# Reshaping a minibinder against an F420-dependent oxidoreductase

The starting design was a helical minibinder of 82 residues. Its third helix lay across a largely hydrophobic face of the target, an NADP oxidoreductase coenzyme F420-dependent family protein from Alphaproteobacteria. Every structure and binding effect described here was computed, not measured.

Target sequence: MRVGIIGATGWLGSALGKQLLDHGLVAPENMVLLNRSGPRSEYHGYHGAIWAHDANDLVAQVDIVVLSVRPYDWPSLNLQADGKMVLSFMAGALLR

Starting design: MDIKFSDYLSKEELEEIAEMSEEELLEKIQEIPERNEDGEISKKDAAVLIALAIIAMIKFAKRNGLISSEEADQLISGFLNQ

Modelled complex:
């Protein structure tokens, strides 16, 4: 199973990502990460995670998408996530 | 932030989450952000939210054949024993 985290370096997204890796639920190579600051050389001490270029790039590569972004940072996300699980950690993820 | 589930959730609470259906888990995941929309989610609510999400992911993967039933049981068991 492949998991994407939008907001991967925010506090909730980072906390989830650490739990997924430490429990061995998702191998680093099956994690697709997106943040505003760009790719990192490692994530919680793990190597091999995939850093997406944008939200649609992330969604195309995964089975499960986690939305962990603030409403102000997310007003124009238009995800084509048909057939995928979408989990939202932030209120107002579906405003309008 | 470093979340230790044992600081915020009893083993009984984790077991209750593990027994929820995928549909129940998704409903609970939606409720937590909605009650916290104006502020930062507490560490307790963050722990609950992450536990719900992990179990929901495992159940989704099992239902869609991404992992076997045995793999799903091992992952849930490993998570509950943290």
């Amino acid at each position: 199973m492949r998991v994407g985290i939008i907001g991967a370096t925010g506090w909730l997204g980072s906390a989830l990502g650490k739990q997924l890796l430490d429990h061995g639920l998702v191998a680093p190579e099956n994690m697709v990460l997106l943040n505003r600051s760009g790719p990192r050389s490692e994530y919680h001490g793990y190597h091999g995670a995939i850093w997406a270029h944008d939200a649609n790039d992330l969604v195309a590569q995964v089975d499960i998408v986690v939305l962990s972004v603030r409403p102000y940072d997310w007003p124009s996300l238009n995800l084509q996530a048909d057939g995928k699980m979408v989990l939202s950690f932030m209120a107002g993820a579906l405003l309008r | 932030m470093d979340i230790k589930f044992s600081d915020y959730l009893s083993k009984e609470e984790l077991e209750e989450i593990a027994e929820m259906s995928e549909e129940e888990l998704l409903e609970k995941i939606q409720e937590i952000p909605e009650r916290n929309e104006d502020g930062e989610i507490s560490k307790k609510d963050a722990a609950v939210l992450i536990a719900l999400a992990i179990i929901a992911m495992i159940k989704f993967a099992k239902r869609n054949g991404l992992i076997s039933s045995e793999e799903a049981d091992q992952l849930i068991s490993g998570f509950l024993n943290q």

Helix 3 reached from the target's helical residues W11, A15 and L16 to its strand residues I64, M85 and L87. Helix 2 met target M85 and the loop from F89 to A91, while helix 4 covered target L25. The binder's N-terminal loop ran past target W11, K18 and Q19.

Each candidate was made by mutating the best binder so far, called the reference, and was compared with it.

## 1. L49F and F60V

Both mutations fell in helix 3, where L49 touched target F89 and F60 spanned target D63, I64, K84 and M85. Predicted binding was sharply reduced.

F49 still met target F89, but V60 reached only I64 and M85, and binder A53 lost target F89. Valine was probably too small for its patch, though crowding at position 49 may also have contributed.

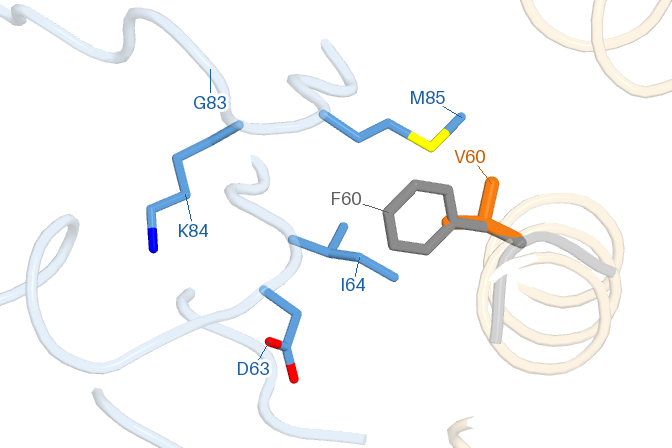
F60V beside target D63, I64, K84 and M85, with the old side chain gray, the new one orange and target residues blue. Each close-up shows one of several predicted models, with close polar atoms joined by dashes; the description keeps to bonds found in a majority of the models.

## 2. M1L, I29M and I58K

Binder M1 rested on target W11, I29 in helix 2 grazed target L87 and S88, and I58 in helix 3 brushed target L25. The candidate came out behind in the prediction.

L1 kept its partner, M29 settled against target L87 and F89, and K58 made no lasting contact. Binder D2 gained a salt bridge to target K18, while L26 lost target M85. These mixed changes offer no clear explanation.

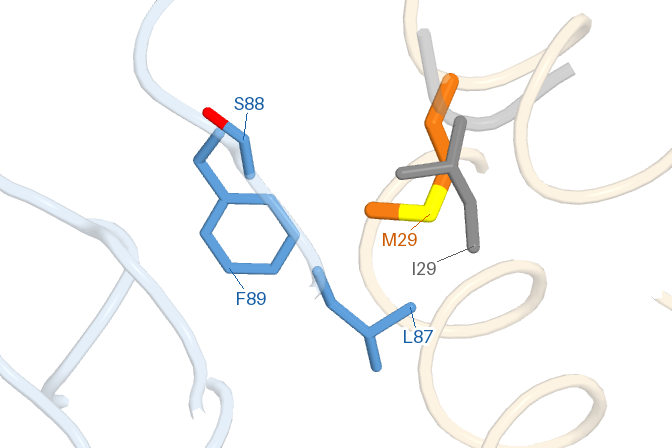
I29M with target L87, S88 and F89.

## 3. A56T, F60N and F79K

A56 shared target M85 with F60, while F79 in helix 4 had no steady partner. The predicted effect was negative.

T56 stayed on target M85, and K79 skimmed target H23 and L25. N60 retained only M85, suggesting that a small polar amide could not replace the ring's broad surface.

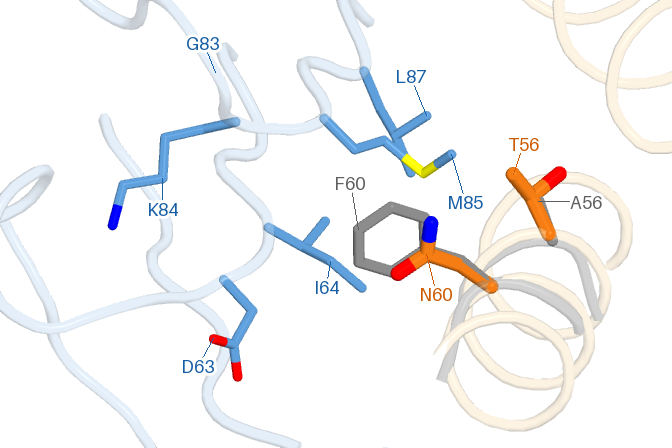
F60N and A56T near target D63, I64, K84 and M85.

## 4. E34D, E40K and A61N

E34 in helix 2 just reached target A91, loop residue E40 had no stable contact, and A61 in helix 3 touched target M1. Predicted binding was reduced.

The new side chains kept that pattern, but binder L66 lost target M1 and D63. The larger asparagine may have nudged that loop away.

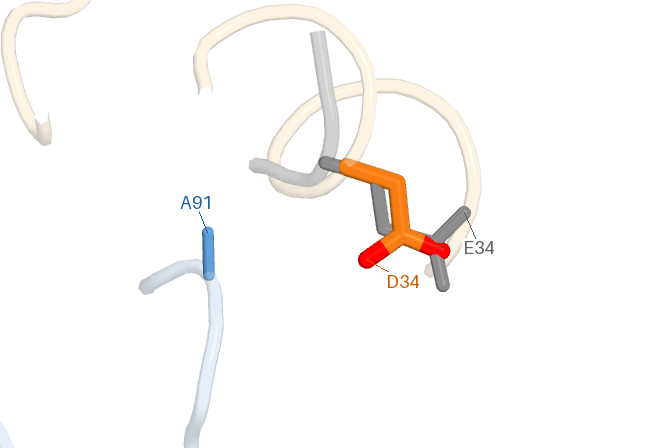
E34D next to target A91.

## 5. I3A and I29D

In the N-terminal loop, the backbone of I3 hydrogen-bonded to target Q19, while I29 lay at the fringe of target L87 and S88. This pair fell behind the reference in the prediction.

A3 hardly reached target Q19. D29 formed a hydrogen bond to the backbone of target S88, but binder P33 lost target F89 and M90. The new bond perhaps could not repay the lost packing and the cost of placing a charge near hydrophobic residues.

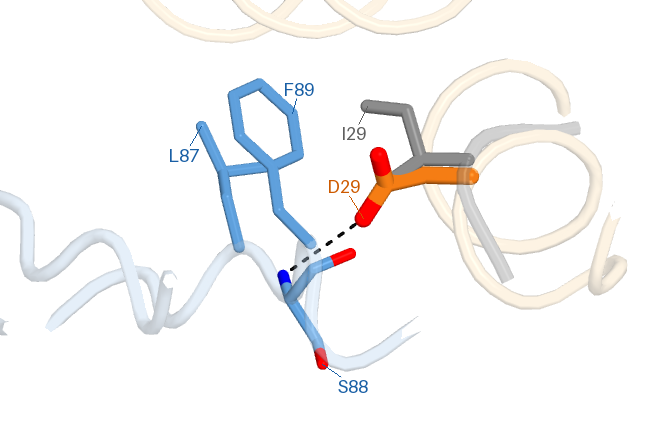
I29D alongside target L87, S88 and F89.

## 6. M1L, L26W and L75F

Binder M1 lay against target W11, L26 in helix 2 against target M85, and L75 in helix 4 against target L25. The mutations had a negative predicted effect.

L1 only grazed its partner, and F75 stayed on target L25. W26 met target L95 instead of M85, which binder E22 also lost. The bulky tryptophan may have shifted helix 2.

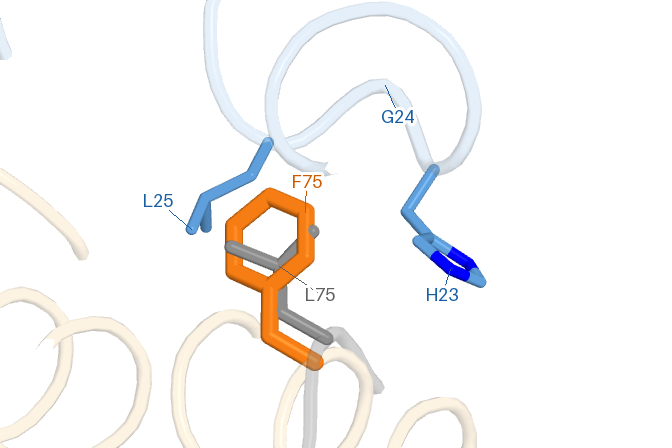
L75F with target H23, G24 and L25.

## 7. I3F and A53F

I3 made its backbone hydrogen bond to target Q19, and A53 in helix 3 touched target F89. Predicted binding was essentially unchanged, and the reference was retained.

F53 reached target L16, V66, L87, S88 and F89, while F3 traded the hydrogen bond for contact with target W11. Binder M57 lost target L16, and L26 lost target M85. Gains and losses may have cancelled.

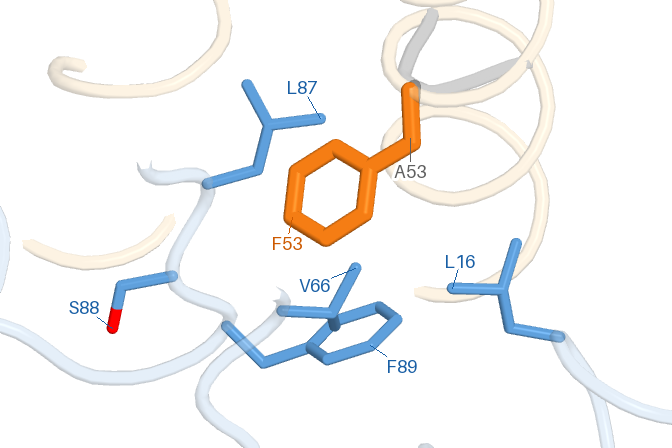
A53F among target L16, V66, L87, S88 and F89.

## 8. F5Y, L49A and I50V

Loop residue F5 touched target Q19. In helix 3, L49 met target F89, and I50 met target A15, L16 and Q19. The prediction put this candidate behind.

All three positions kept their partners, so the contacts alone do not explain it. The shorter side chains at 49 and 50 plausibly filled the same space less snugly.

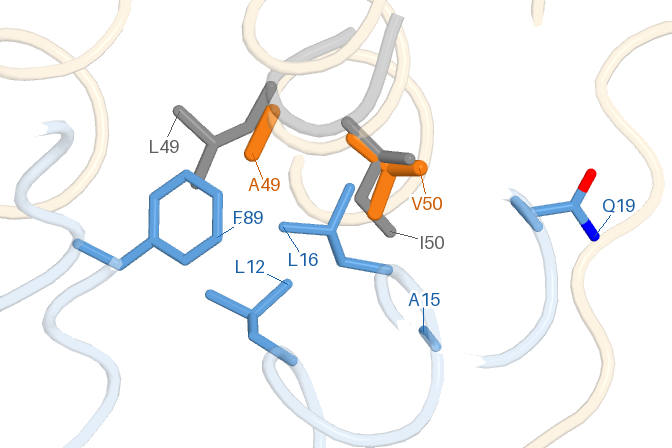
I50V and L49A facing target A15, L16, Q19 and F89.

## 9. L49Y and A56W

Large aromatics replaced L49, which sat on target F89, and A56, which sat on target M85. Predicted binding declined.

W56 spread over target I64, M85 and L87. However, Y49 scarcely touched target F89, and binder P33 lost it. The extra bulk may have disturbed the seating of helix 3.

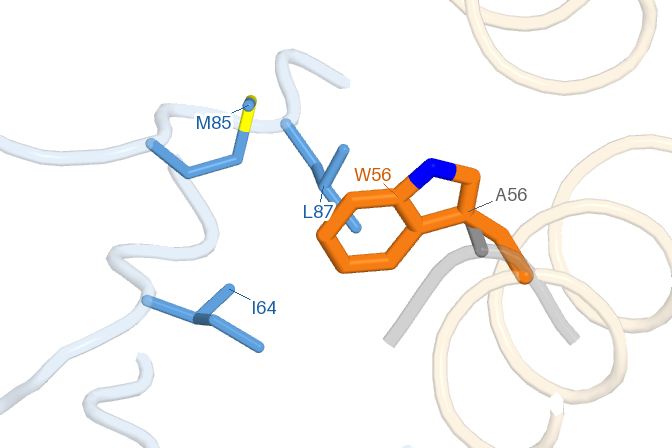
A56W beside target I64, M85 and L87.

## 10. I50V and F79V

I50 contacted target A15, L16 and Q19, whereas F79 lacked a consistent partner. The predicted effect of the two valines was negative.

V50 held the same neighbors, and V79 brushed target H23. Both candidates containing I50V had now lost ground, hinting that isoleucine's extra carbon mattered, although neither tested it alone.

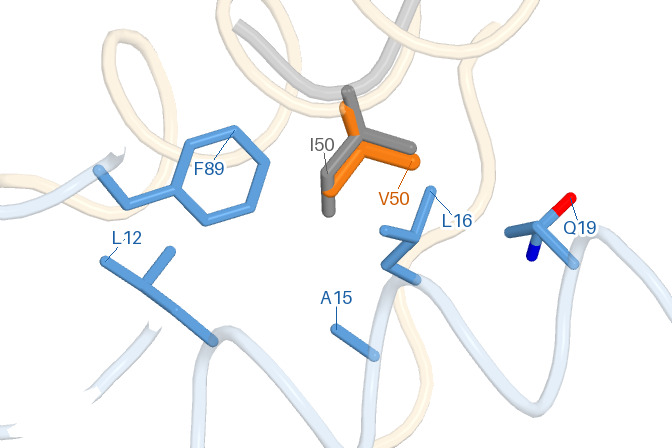
I50V with target L12, A15, L16 and Q19.

## 11. F60W and L75K

F60 covered target D63, I64, K84 and M85, and L75 leaned on target L25. This candidate came out ahead in the prediction and became the reference.

W60 covered the same patch with a larger ring. K75 stayed against target L25 and added a hydrogen bond to its backbone, as lysine can with its hydrocarbon stem and amino tip. Binder I54 also gained target L16, although E22 and L26 left target M85. Either mutation, or both, could account for the gain.

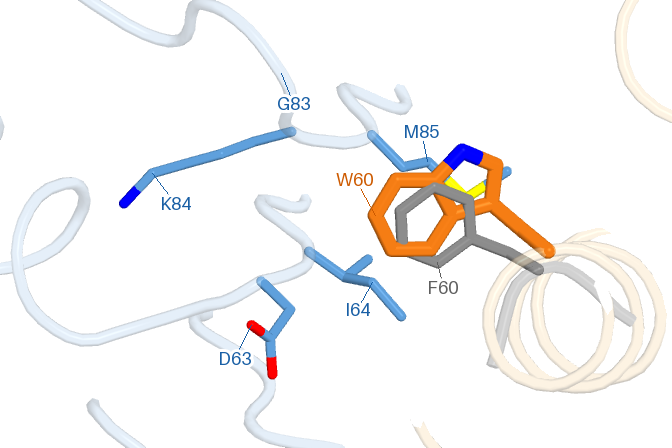
F60W against target D63, I64, K84 and M85.

## 12. F5I and M57A

F5 rested on target Q19, while M57 extended from helix 3 to target V3, L16, I64 and L87. Predicted binding improved, and both mutations were carried forward.

I5 kept its partner, and A57 touched only target I64. Fewer contacts do not readily explain a gain. Possibly methionine had been crowding the interface, though F5I could also have been responsible.

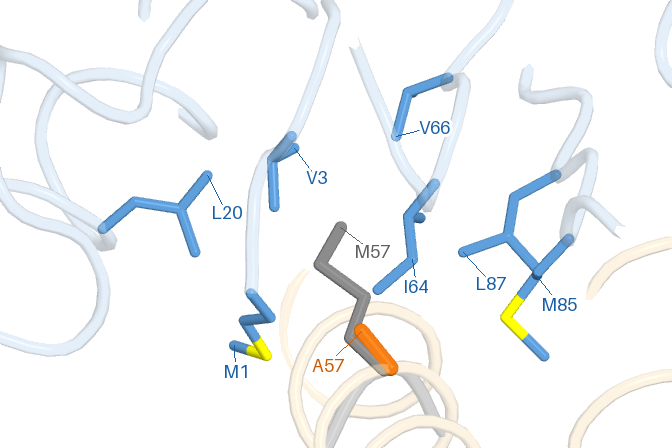
M57A surrounded by target M1, V3, I64 and L87.

## 13. I29Q and A57L

I29 was in marginal contact with target L87 and S88, and A57 sat against target I64. The candidate trailed the reference in the prediction.

L57 reached target M1, I64 and L87, perhaps bringing back the crowding. Like aspartate before it, Q29 hydrogen-bonded to the backbone of target S88 while binder P33 lost contacts, this time with target F89, M90 and A91.

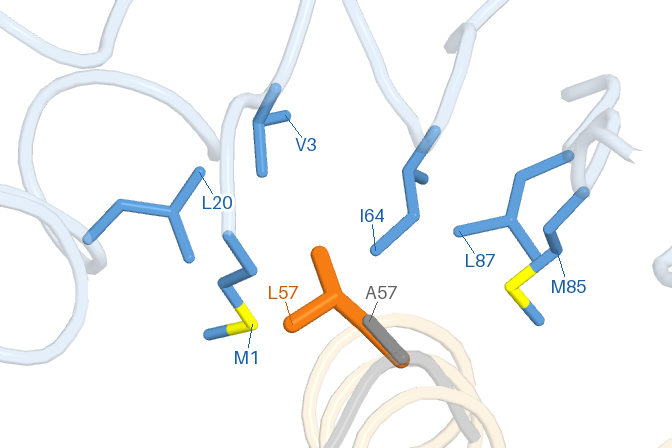
A57L near target M1, I64 and L87.

## 14. W60I, L66G and K75R

W60 spanned target D63, I64, K84 and M85, loop residue L66 touched target M1 and D63, and K75 held target L25. The predicted effect was strongly negative.

I60 kept only target I64 and M85, G66 hardly met target M1, and R75 retained the hydrogen bond without the packing. Stripping so much surface from one end of the interface was the likely cause.

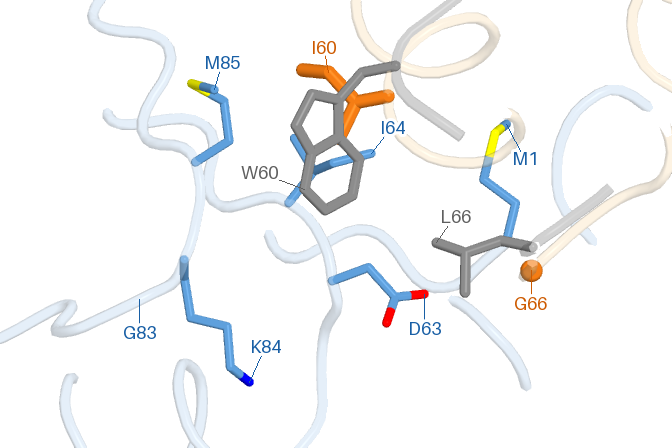
W60I and L66G with target M1, D63, I64, K84 and M85.

## 15. I54N and W60M

In helix 3, I54 lay against target L16 and L25, and W60 covered the patch around target I64 and M85. The candidate came out far behind in the prediction.

Its placement on the target was too uncertain to read contacts from. A polar amide facing leucines and the loss of the aromatic ring were both plausible liabilities.

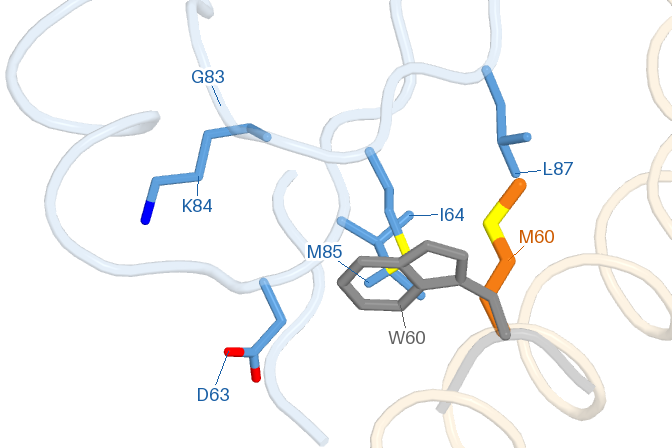
W60M shown with target D63, I64, K84 and M85.

## 16. I3Q, L49V and I54M

Besides its backbone bond to target Q19, I3 now touched target W11 and A15. L49 met target F89, and I54 met target L16 and L25. Predicted binding dropped steeply.

Q3 kept only the hydrogen bond, and binder M1 also lost target W11. V49 added target L12, and M54 spread across target Q19, L20, H23 and L25, but binder A57 lost target I64. A looser N-terminal loop and a shifted helix 3 may have outweighed the additions.

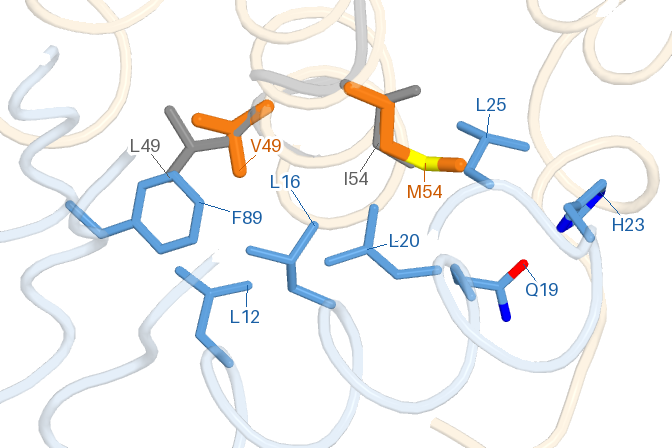
I54M and L49V among target L12, L16, L20, H23, L25 and F89.

## 17. M1S, P33K and V48L

Binder M1 touched target W11, P33 in helix 2 lay along target F89, M90 and A91, and V48 in helix 3 had no regular partner. The predicted effect was positive, and all three mutations were kept.

S1 remained on target W11, and L48 found no steady contact. K33 preserved proline's contacts while also lying against target S88 and hydrogen-bonding to its backbone. That combination is a plausible source of the gain, though P33K was never tested alone.

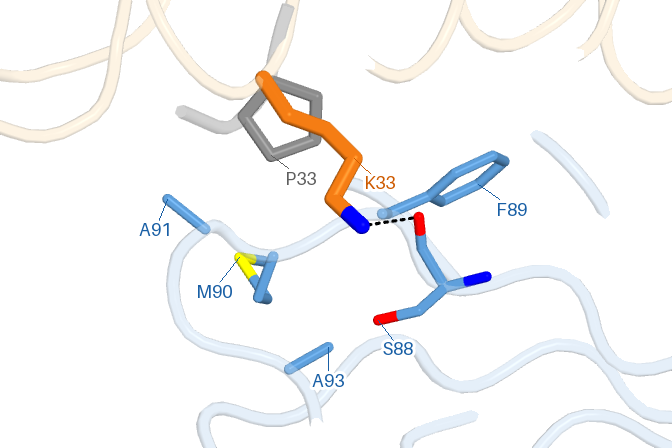
P33K along target S88, F89, M90 and A91.

## What the target wants from a binder

Candidate 17 was the best overall, far ahead of the starting design in the prediction and with a confidently modelled interface. It carried M1S, F5I, P33K, V48L, M57A, F60W and L75K.

Final design: SDIKISDYLSKEELEEIAEMSEEELLEKIQEIKERNEDGEISKKDAALLIALAIIAAIKWAKRNGLISSEEADQKISGFLNQ

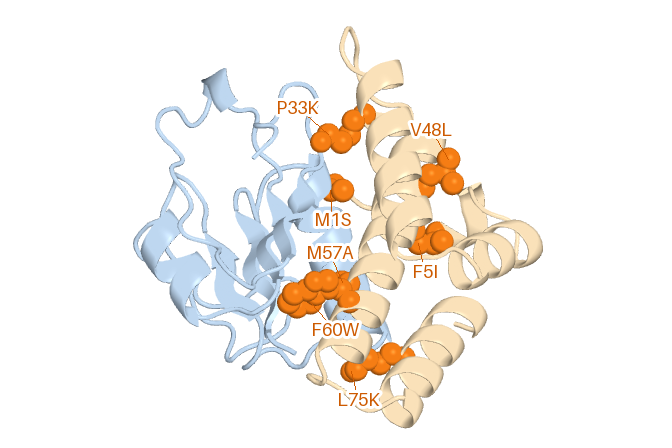
The final complex, with the target pale blue, the binder pale orange and side chains that differ from the start as orange spheres.

Because mutations always came in groups, the lessons for single positions are inferences. The predictions favored a hydrophobic helix 3 with closely matched side chain sizes: L49 on target F89, I50 on target L12, A15, L16 and Q19, and I54 on target L16, L20 and L25. They favored a small alanine at 57 and a large aromatic at 60, with tryptophan covering target D63, I64, K84 and M85.

Around this core, they favored a hydrophobic residue at 3 against target W11, leucine at 66 beside target D63, and lysines at 33 and 75. These lysines hydrogen-bonded to the target backbone at S88 and L25 while preserving the packing there.

The predictions went against candidates that removed the ring at 60, shortened I50, or replaced I29, L49 or I54. Extra contacts alone were a poor guide, especially when a bulkier side chain or a new hydrogen bond came with the loss of existing packing on the target's F89 loop.